Target, an SCP2 domain-containing protein from Actinomycetes (possibly one domain of it): MGEATALDRSVSCHVRDLDVTFVGRMRDGRIEVHDTLQGPPAEKAQIRLAMTGDDLVALVGGELNFAKAWGSGRVKLEAGFRDLLQLRKLL

Starting binder, a 113-residue nanobody (VHH): EVQLVESGGGVVQPGGSLRLSCVASRIISSIDAMAWYRQTPGNQRDWLATINDYGFKVYADSVKGRFTVSRDNAKNTVYLQMNSLRPEDTALYYCRDQYYEYWGQGTLVTVSS

This is the structural model for those sequences.
């Protein structure tokens, strides 16, 4: 299996307890943050995440597995139908 | 608004098996993900397993390999098959709608010799 061809999508991450939103893109299995906005997402990203700041830090630090965070309800994930089909391998 | 009813709990010996059921009061296919939790007295509810509407499954490390979650959309039912049960699996078991965050009333599983 060679390097995975990355899903290339806009992404927003609303940090609920801080009420800020990071916006960026997901490419090659990585997220590039392009901007930080006050409040909830202003525009509808293709992939929409919501979590606490502590959970975001834990995910970024590798201490929290994304699939388990989603499964246990710690991270909310919303996406369009086609994007959900592509993401289900990760969940 | 949505009601979830667990059943299938009971008393079983160590090493035994049980299958729990969770029936939803409305069409379960409109629910993105359903999960199983358990609770012992004095403790928080522990997440065990989740299944989404496409059949993707994820498990807590403590039950992986012994428990299997499945769903039957025609019956609006989610199942938890529990094998190789241990005394520490004794708990009140709940199902939960992970999107709307509704809980069932729970079904008791007792594993004792």
């Amino acid at each position: 299996m060679g390097e995975a061809t990355a899903l290339d999508r806009s992404v927003s991450c609303h940090v609920r307890d801080l009420d800020v939103t990071f916006v960026g893109r997901m490419r090659d299995g990585r997220i590039e943050v392009h901007d930080t906005l006050q409040g909830p997402p202003a525009e509808k990203a293709q992939i929409r995440l919501a979590m606490t700041g502590d959970d975001l830090v834990a995910l970024v630090g590798g201490e929290l597995n994304f699939a388990k965070a989603w499964g246990s309800g710690r991270v909310k994930l919303e996406a369009g139908f086609r994007d959900l089909l592509q993401l289900r391998k990760l969940l | 608004e949505v009601q979830l009813v667990e059943s299938g709990g009971g008393v079983v010996q160590p090493g035994g098996s049980l299958r729990l059921s969770c029936v939803a009061s409305r069409i379960i296919s409109s629910i993105d993900a359903m999960a199983w939790y358990r609770q012992t007295p004095g403790n928080q509810r522990d997440w065990l397993a989740t299944i989404n509407d496409y059949g993707f499954k994820v498990y807590a490390d403590s039950v992986k390999g012994r428990f299997t979650v499945s769903r039957d959309n025609a019956k609006n039912t989610v199942y938890l098959q529990m094998n190789s049960l241990r005394p520490e699996d004794t708990a009140l078991y709940y199902c939960r709608d992970q999107y709307y965050e509704y809980w069932g009333q729970g079904t008791l599983v007792t594993v004792s010799s």

The site on the target spans helical residues A67, K68, W70, G71, S72, F81, L84, L85 and R88, the strand from K76 to E78, and loop residues R16, G73 and L91. Numbering runs sequentially along each chain and follows no antibody scheme. All structures and binding changes here are computed predictions, unconfirmed by measurement. Each round mutates the nanobody and compares the variant with the parent sequence, the best design up to that point.

The first round makes F56R and V58Q in CDR2. The starting design has no reliable pose, so neither old residue has assignable contacts. With these mutations, the modelled complex seems more loosely bound. The variant cannot be placed reliably either, leaving no structural explanation for the cost of swapping hydrophobic side chains for polar ones.

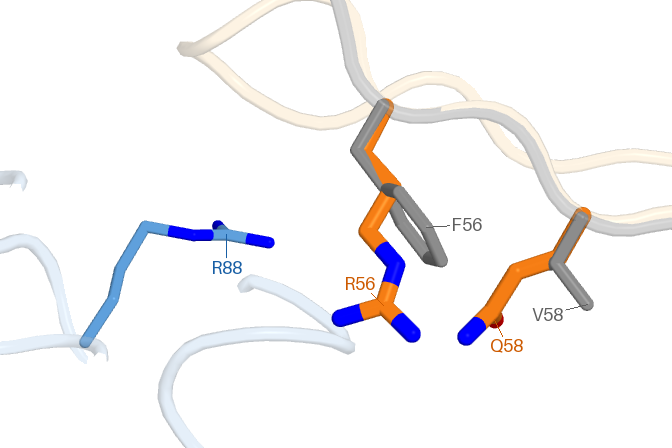
F56R and V58Q near target R88, with the old binder laid onto the new pose; old side chains are gray, new ones orange and target residues blue. Throughout, dashed lines are the polar contacts of just the one model drawn; a bond that most other predictions lack is treated as absent in the text.

Next, F56Y and V58M add a hydroxyl to the ring and lengthen the aliphatic side chain at the same positions, whose contacts remain unknown. Judged against the parent sequence, the variant's predicted hold is looser. Its pose is also uncertain, and the starting design stays.

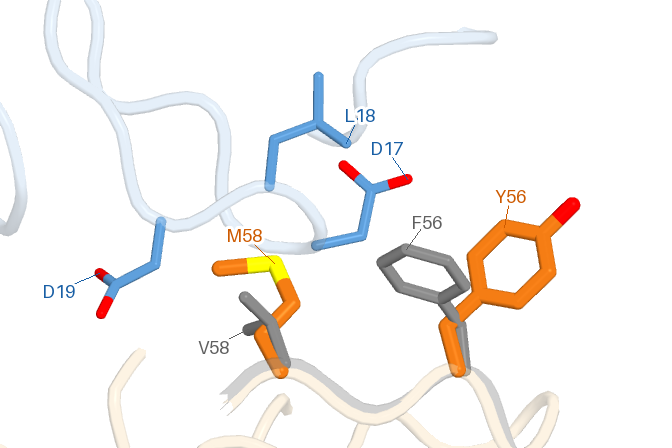
F56Y and V58M near target D17, L18 and D19, with the old binder laid onto the new pose.

N52A and Y54T shrink two other CDR2 residues, again with no known contacts. Introducing them is predicted to raise binding, and both carry forward. A pose now emerges, with A52 against target W70 and T54 grazing target R88. Smaller side chains may let the loop approach the tryptophan, though either mutation could be responsible.

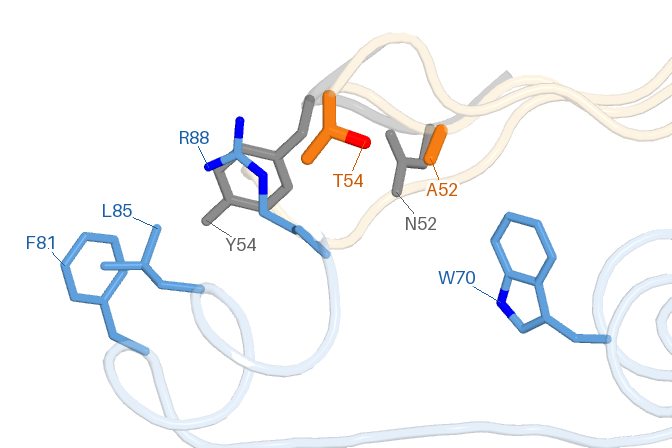
N52A and Y54T with target W70, F81, L85 and R88.

V58F enlarges a valine resting on target K68 and W70, while Y99D replaces a CDR3 tyrosine lying against target E78. The pair leaves the computed hold much looser than that of the parent sequence. No dependable pose remains. The ring may crowd the target helix, and the aspartate may be repelled by the glutamate.

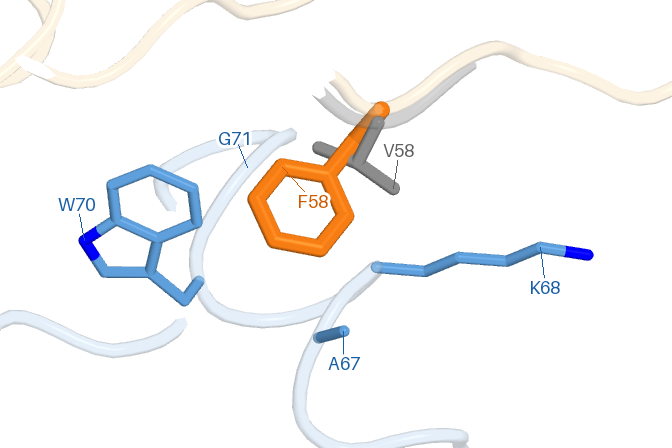
V58F with target A67, K68, W70 and G71, the variant laid onto the earlier design's pose.

The following round combines A33W in CDR1 with V58Y. Both old residues touch target W70, and V58 also meets target K68. After these mutations, the binder is expected to hold on far more loosely than the parent sequence does. The model can no longer place it, plausibly because there is too little room for added rings around the tryptophan.

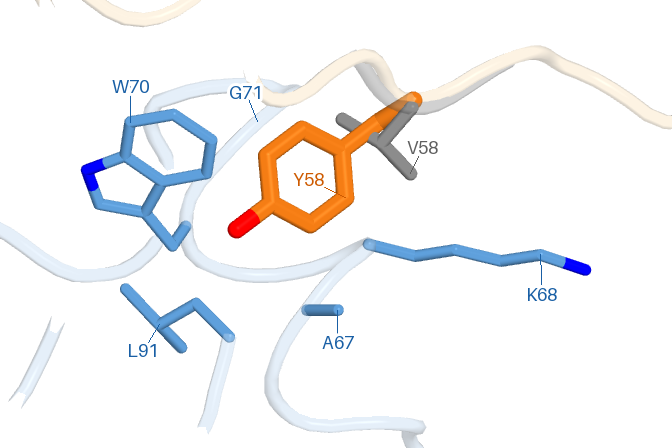
V58Y with target A67, K68, W70, G71 and L91, the variant laid onto the earlier design's pose.

A52F and V58I alter the alanine on target W70 and the valine on target K68 and W70. Grafting them onto the parent sequence greatly loosens its predicted grip, and the pose becomes unreliable. Isoleucine adds just one carbon, so the much larger phenylalanine is the likelier suspect, although neither is tested alone.

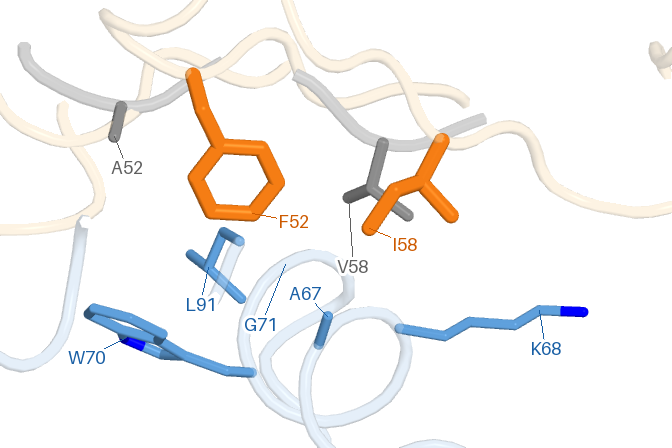
A52F and V58I with target A67, K68, W70, G71 and L91.

V58W changes that same valine, and E101I replaces a CDR3 glutamate that forms a salt bridge with target K76. With both, the modelled complex seems far more loosely bound. There is no trustworthy pose to inspect, but isoleucine cannot pair with a charge, and tryptophan may overfill the valine's space.

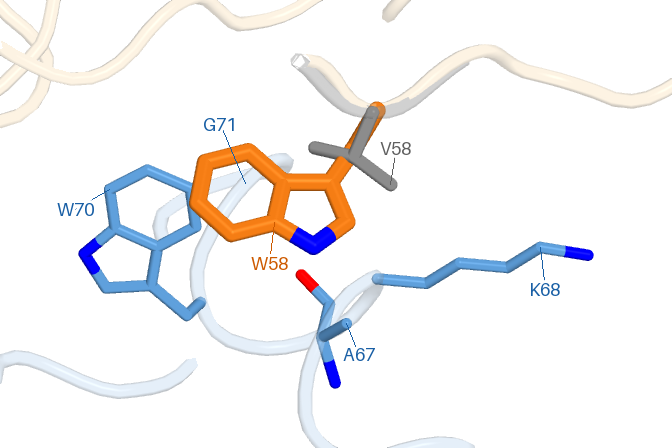
V58W with target A67, K68, W70 and G71, the variant laid onto the earlier design's pose.

Then come D53S, at a CDR2 residue with no lasting target contact, and Y99I, at the tyrosine against target E78. Relative to the parent sequence, this variant's predicted hold is firmer, and both mutations are kept. I99 still meets target E78 and adds a backbone hydrogen bond to target K76. S53 brushes target F81 and L84, binder T54 gains packing on both, and binder D32 reaches target L84. Beta-branched isoleucine may favor an extended backbone beside the strand, while removing the aspartate's charge may ease CDR2 toward the hydrophobic patch.

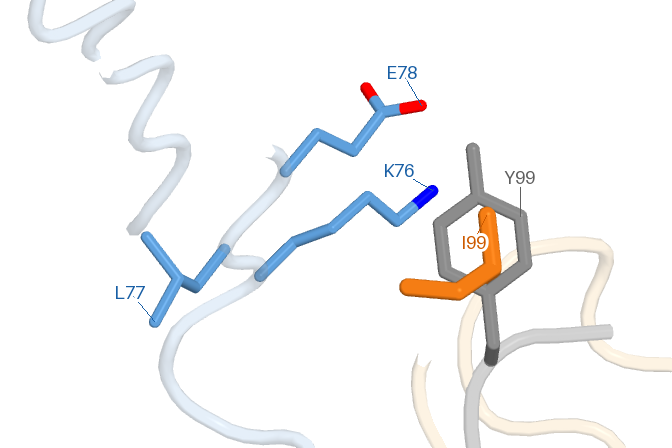
Y99I with target K76, L77 and E78.

I51M changes a CDR2 residue that only skims target W70, and Q98G removes a CDR3 side chain that hydrogen bonds to the backbone of target G71. Introducing the pair is predicted to lower binding sharply. Neither new residue keeps a stable contact, binder I99 loses target K76 and E78, and binder D32 leaves target L84. Glycine may both remove an anchor and make CDR3 too flexible, though methionine could contribute.

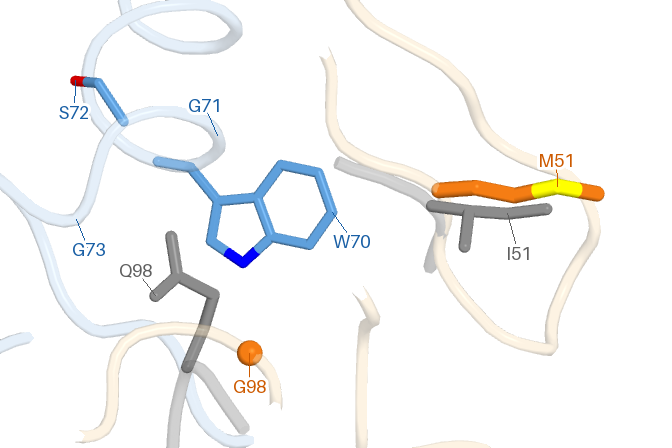
I51M and Q98G with target W70, G71, S72 and G73.

D32R reverses the charge of the CDR1 residue on target L84, and F56M replaces a ring lying on target W70 and R88. Together they leave the computed hold looser than that of the parent sequence. R32 hydrogen bonds to the backbone of target A79, M56 keeps the ring's partners and adds target L91, and binder T54 makes a backbone hydrogen bond to target R88. However, binder A33 loses target W70 and binder I99 loses target E78. The new contacts may come at the price of a shifted fit.

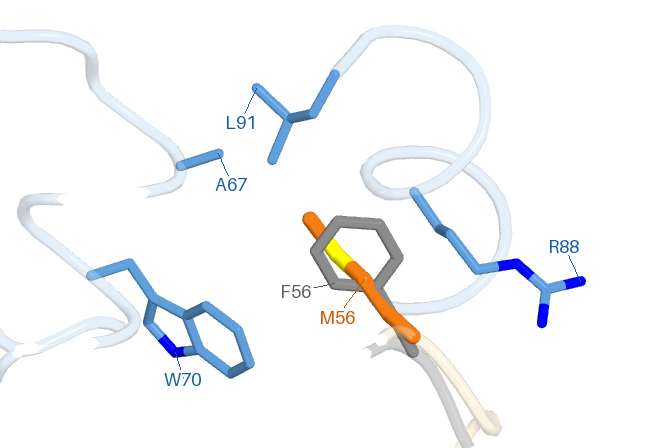
F56M with target A67, W70, R88 and L91.

Q98Y and I99L change the glutamine bonded to the backbone of target G71 and the isoleucine engaging target K76 and E78. Afterward, the binder is expected to hold on much more loosely than the parent sequence does. Y98 packs against target W70, hydrogen bonds to it, and bonds to the backbone of target W70 and V75. Yet L99 has no persistent contact, and binder D32 loses target L84. The tyrosine may win its contacts by pulling CDR3 off the strand.

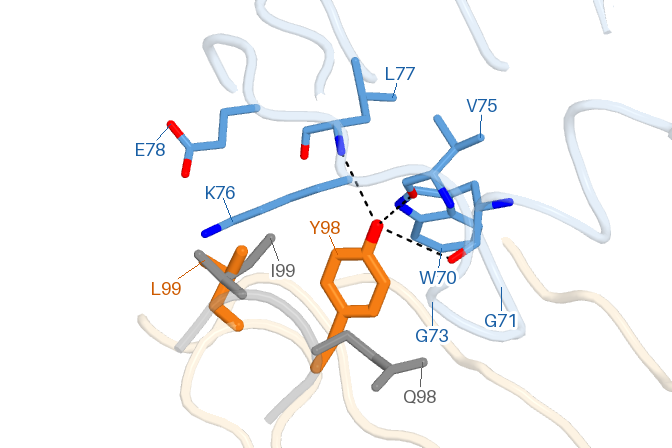
Q98Y and I99L with target W70, G71, G73, V75, K76, L77 and E78.

In the next round, D32E lengthens the aspartate on target L84, and F56R replaces the ring on target W70 and R88. Grafting these onto the parent sequence loosens its predicted grip. E32 retains target L84, whereas R56 touches only target L91. Lost aromatic packing and a positive charge near target R88 are plausible causes.

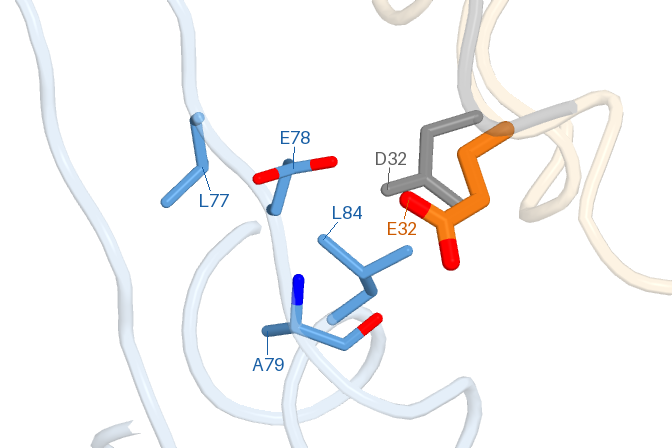
D32E with target L77, E78, A79 and L84.

A52M and V58Y enlarge the alanine on target W70 and the valine that now meets target A67, K68 and W70. With these mutations, the modelled complex seems far more loosely bound. No reliable pose is found, consistent with limited room at one or both positions.

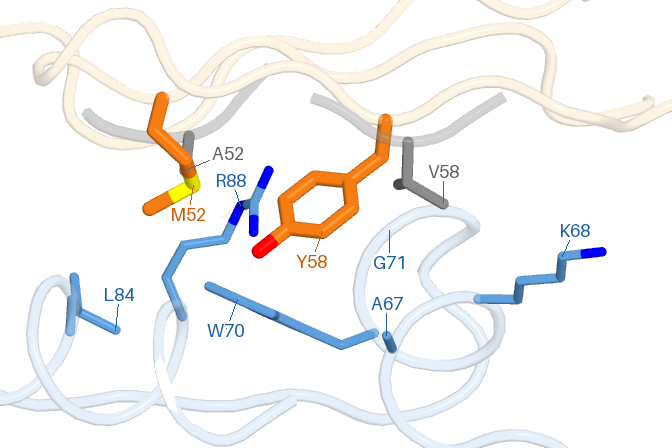
A52M and V58Y with target A67, K68, W70, G71, L84 and R88.

A52S adds a hydroxyl to the residue on target W70, and S53T adds a methyl to the serine brushing target F81 and L84. Set against the parent sequence, the variant's predicted hold is looser. S52 stays on the tryptophan, T53 grazes only target F81, and binder T54 gains a backbone hydrogen bond to target R88. Meanwhile binder D32 loses target L84, and binder I99 loses target K76 and E78. Even small additions to CDR2 may tilt CDR3 away from the strand.

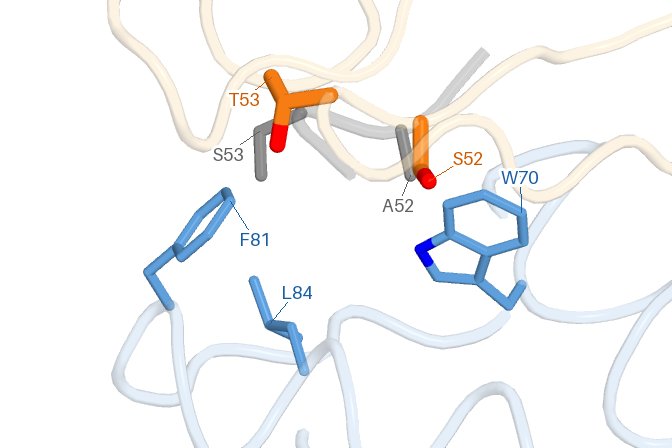
A52S and S53T with target W70, F81 and L84.

T54S trims the threonine nestled against target F81, L84 and L85, while I99L moves the branch point of the residue on target K76 and E78. Introducing both is predicted to lower binding. S54 makes only glancing contact with target L85 and R88, and L99 keeps target E78 but lacks the backbone hydrogen bond. The threonine's methyl probably matters for hydrophobic packing, and leucine again appears to fit the strand less well.

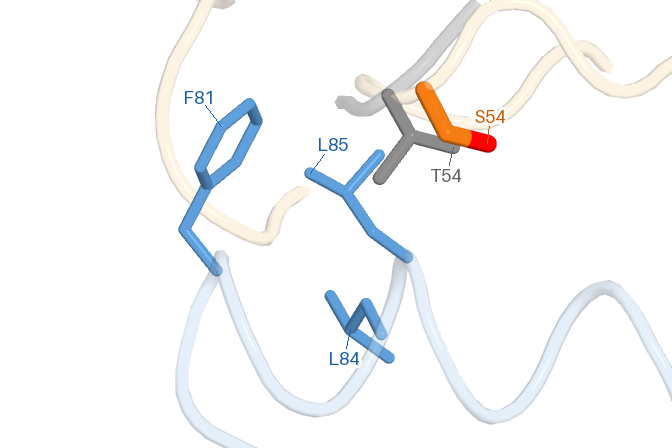
T54S with target F81, L84 and L85.

I28T in CDR1 and Y100R in CDR3 replace residues with no sustained target contact. They leave the computed hold tighter than that of the parent sequence, and both carry forward. Neither new residue engages the target steadily, and binder D32 and A33 lose their packing on target L84 and W70, respectively. The contacts do not explain this result.

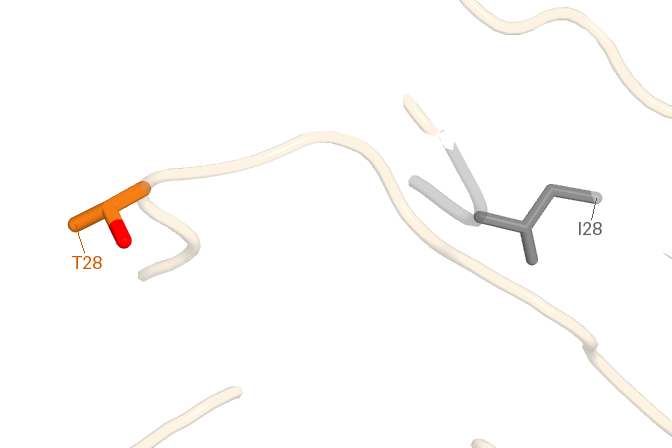
I28T, with the old binder laid onto the new pose and no target residue close enough to draw.

A35T enlarges a CDR1 alanine just touching target G71, and F56L replaces the ring that now spans target W70, R88 and L91. After these mutations, the binder is expected to hold on far more loosely than the parent sequence does. T35 still skims the glycine, L56 loses target L91, and binder Q98 gains a hydrogen bond to the backbone of target W70. Binder E101 loses its salt bridges to target R16 and K76, suggesting that one or both mutations displace CDR3.

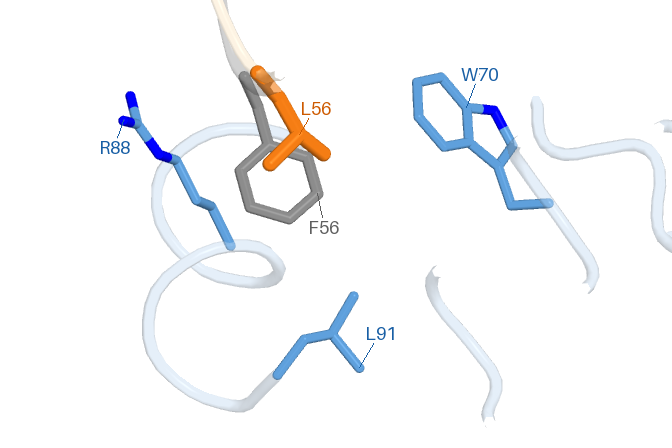
F56L with target W70, R88 and L91.

The best design overall carries I28T, N52A, D53S, Y54T, Y99I and Y100R. It is predicted to bind far better than the start, with moderate confidence in the modelled interface.

Final sequence: EVQLVESGGGVVQPGGSLRLSCVASRITSSIDAMAWYRQTPGNQRDWLATIASTGFKVYADSVKGRFTVSRDNAKNTVYLQMNSLRPEDTALYYCRDQIREYWGQGTLVTVSS

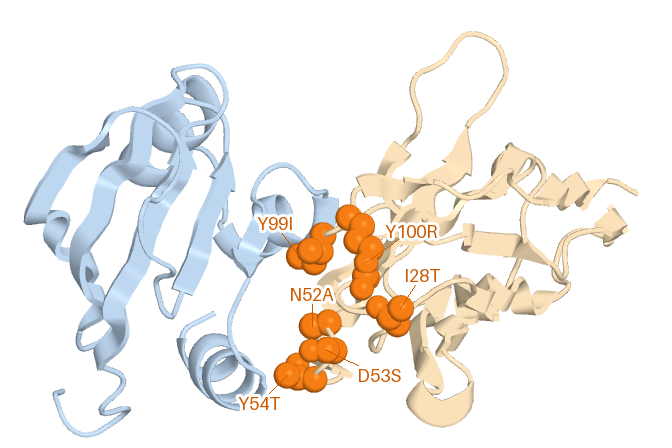
The final complex, with the target pale blue, the binder pale orange and side chains that differ from the start as orange spheres.

The predictions favor a binder that fits closely around target W70, using a small residue at 52, phenylalanine at 56 and a compact valine at 58. Binder T50 and framework W47 pack on the same helix and hydrogen bond to the backbone of target G71, as Q98 also does. In the framework, Y37 bonds to the backbone of target S72 and D61 pairs with target K68. The hydrophobic patch of target F81, L84 and L85 suits threonine at 54, with a small, uncharged serine beside it at 53. Along the target strand, the models favor isoleucine at 99 and an acidic residue at 101 to meet target K76 and R16.

The predictions argue against added bulk at binder positions 33, 52 and 58, replacing F56 or Q98, leucine or aspartate at 99, and new contacts that cost CDR3 its place on the strand. Because every mutation comes as one of a pair, these single-position preferences remain inferences.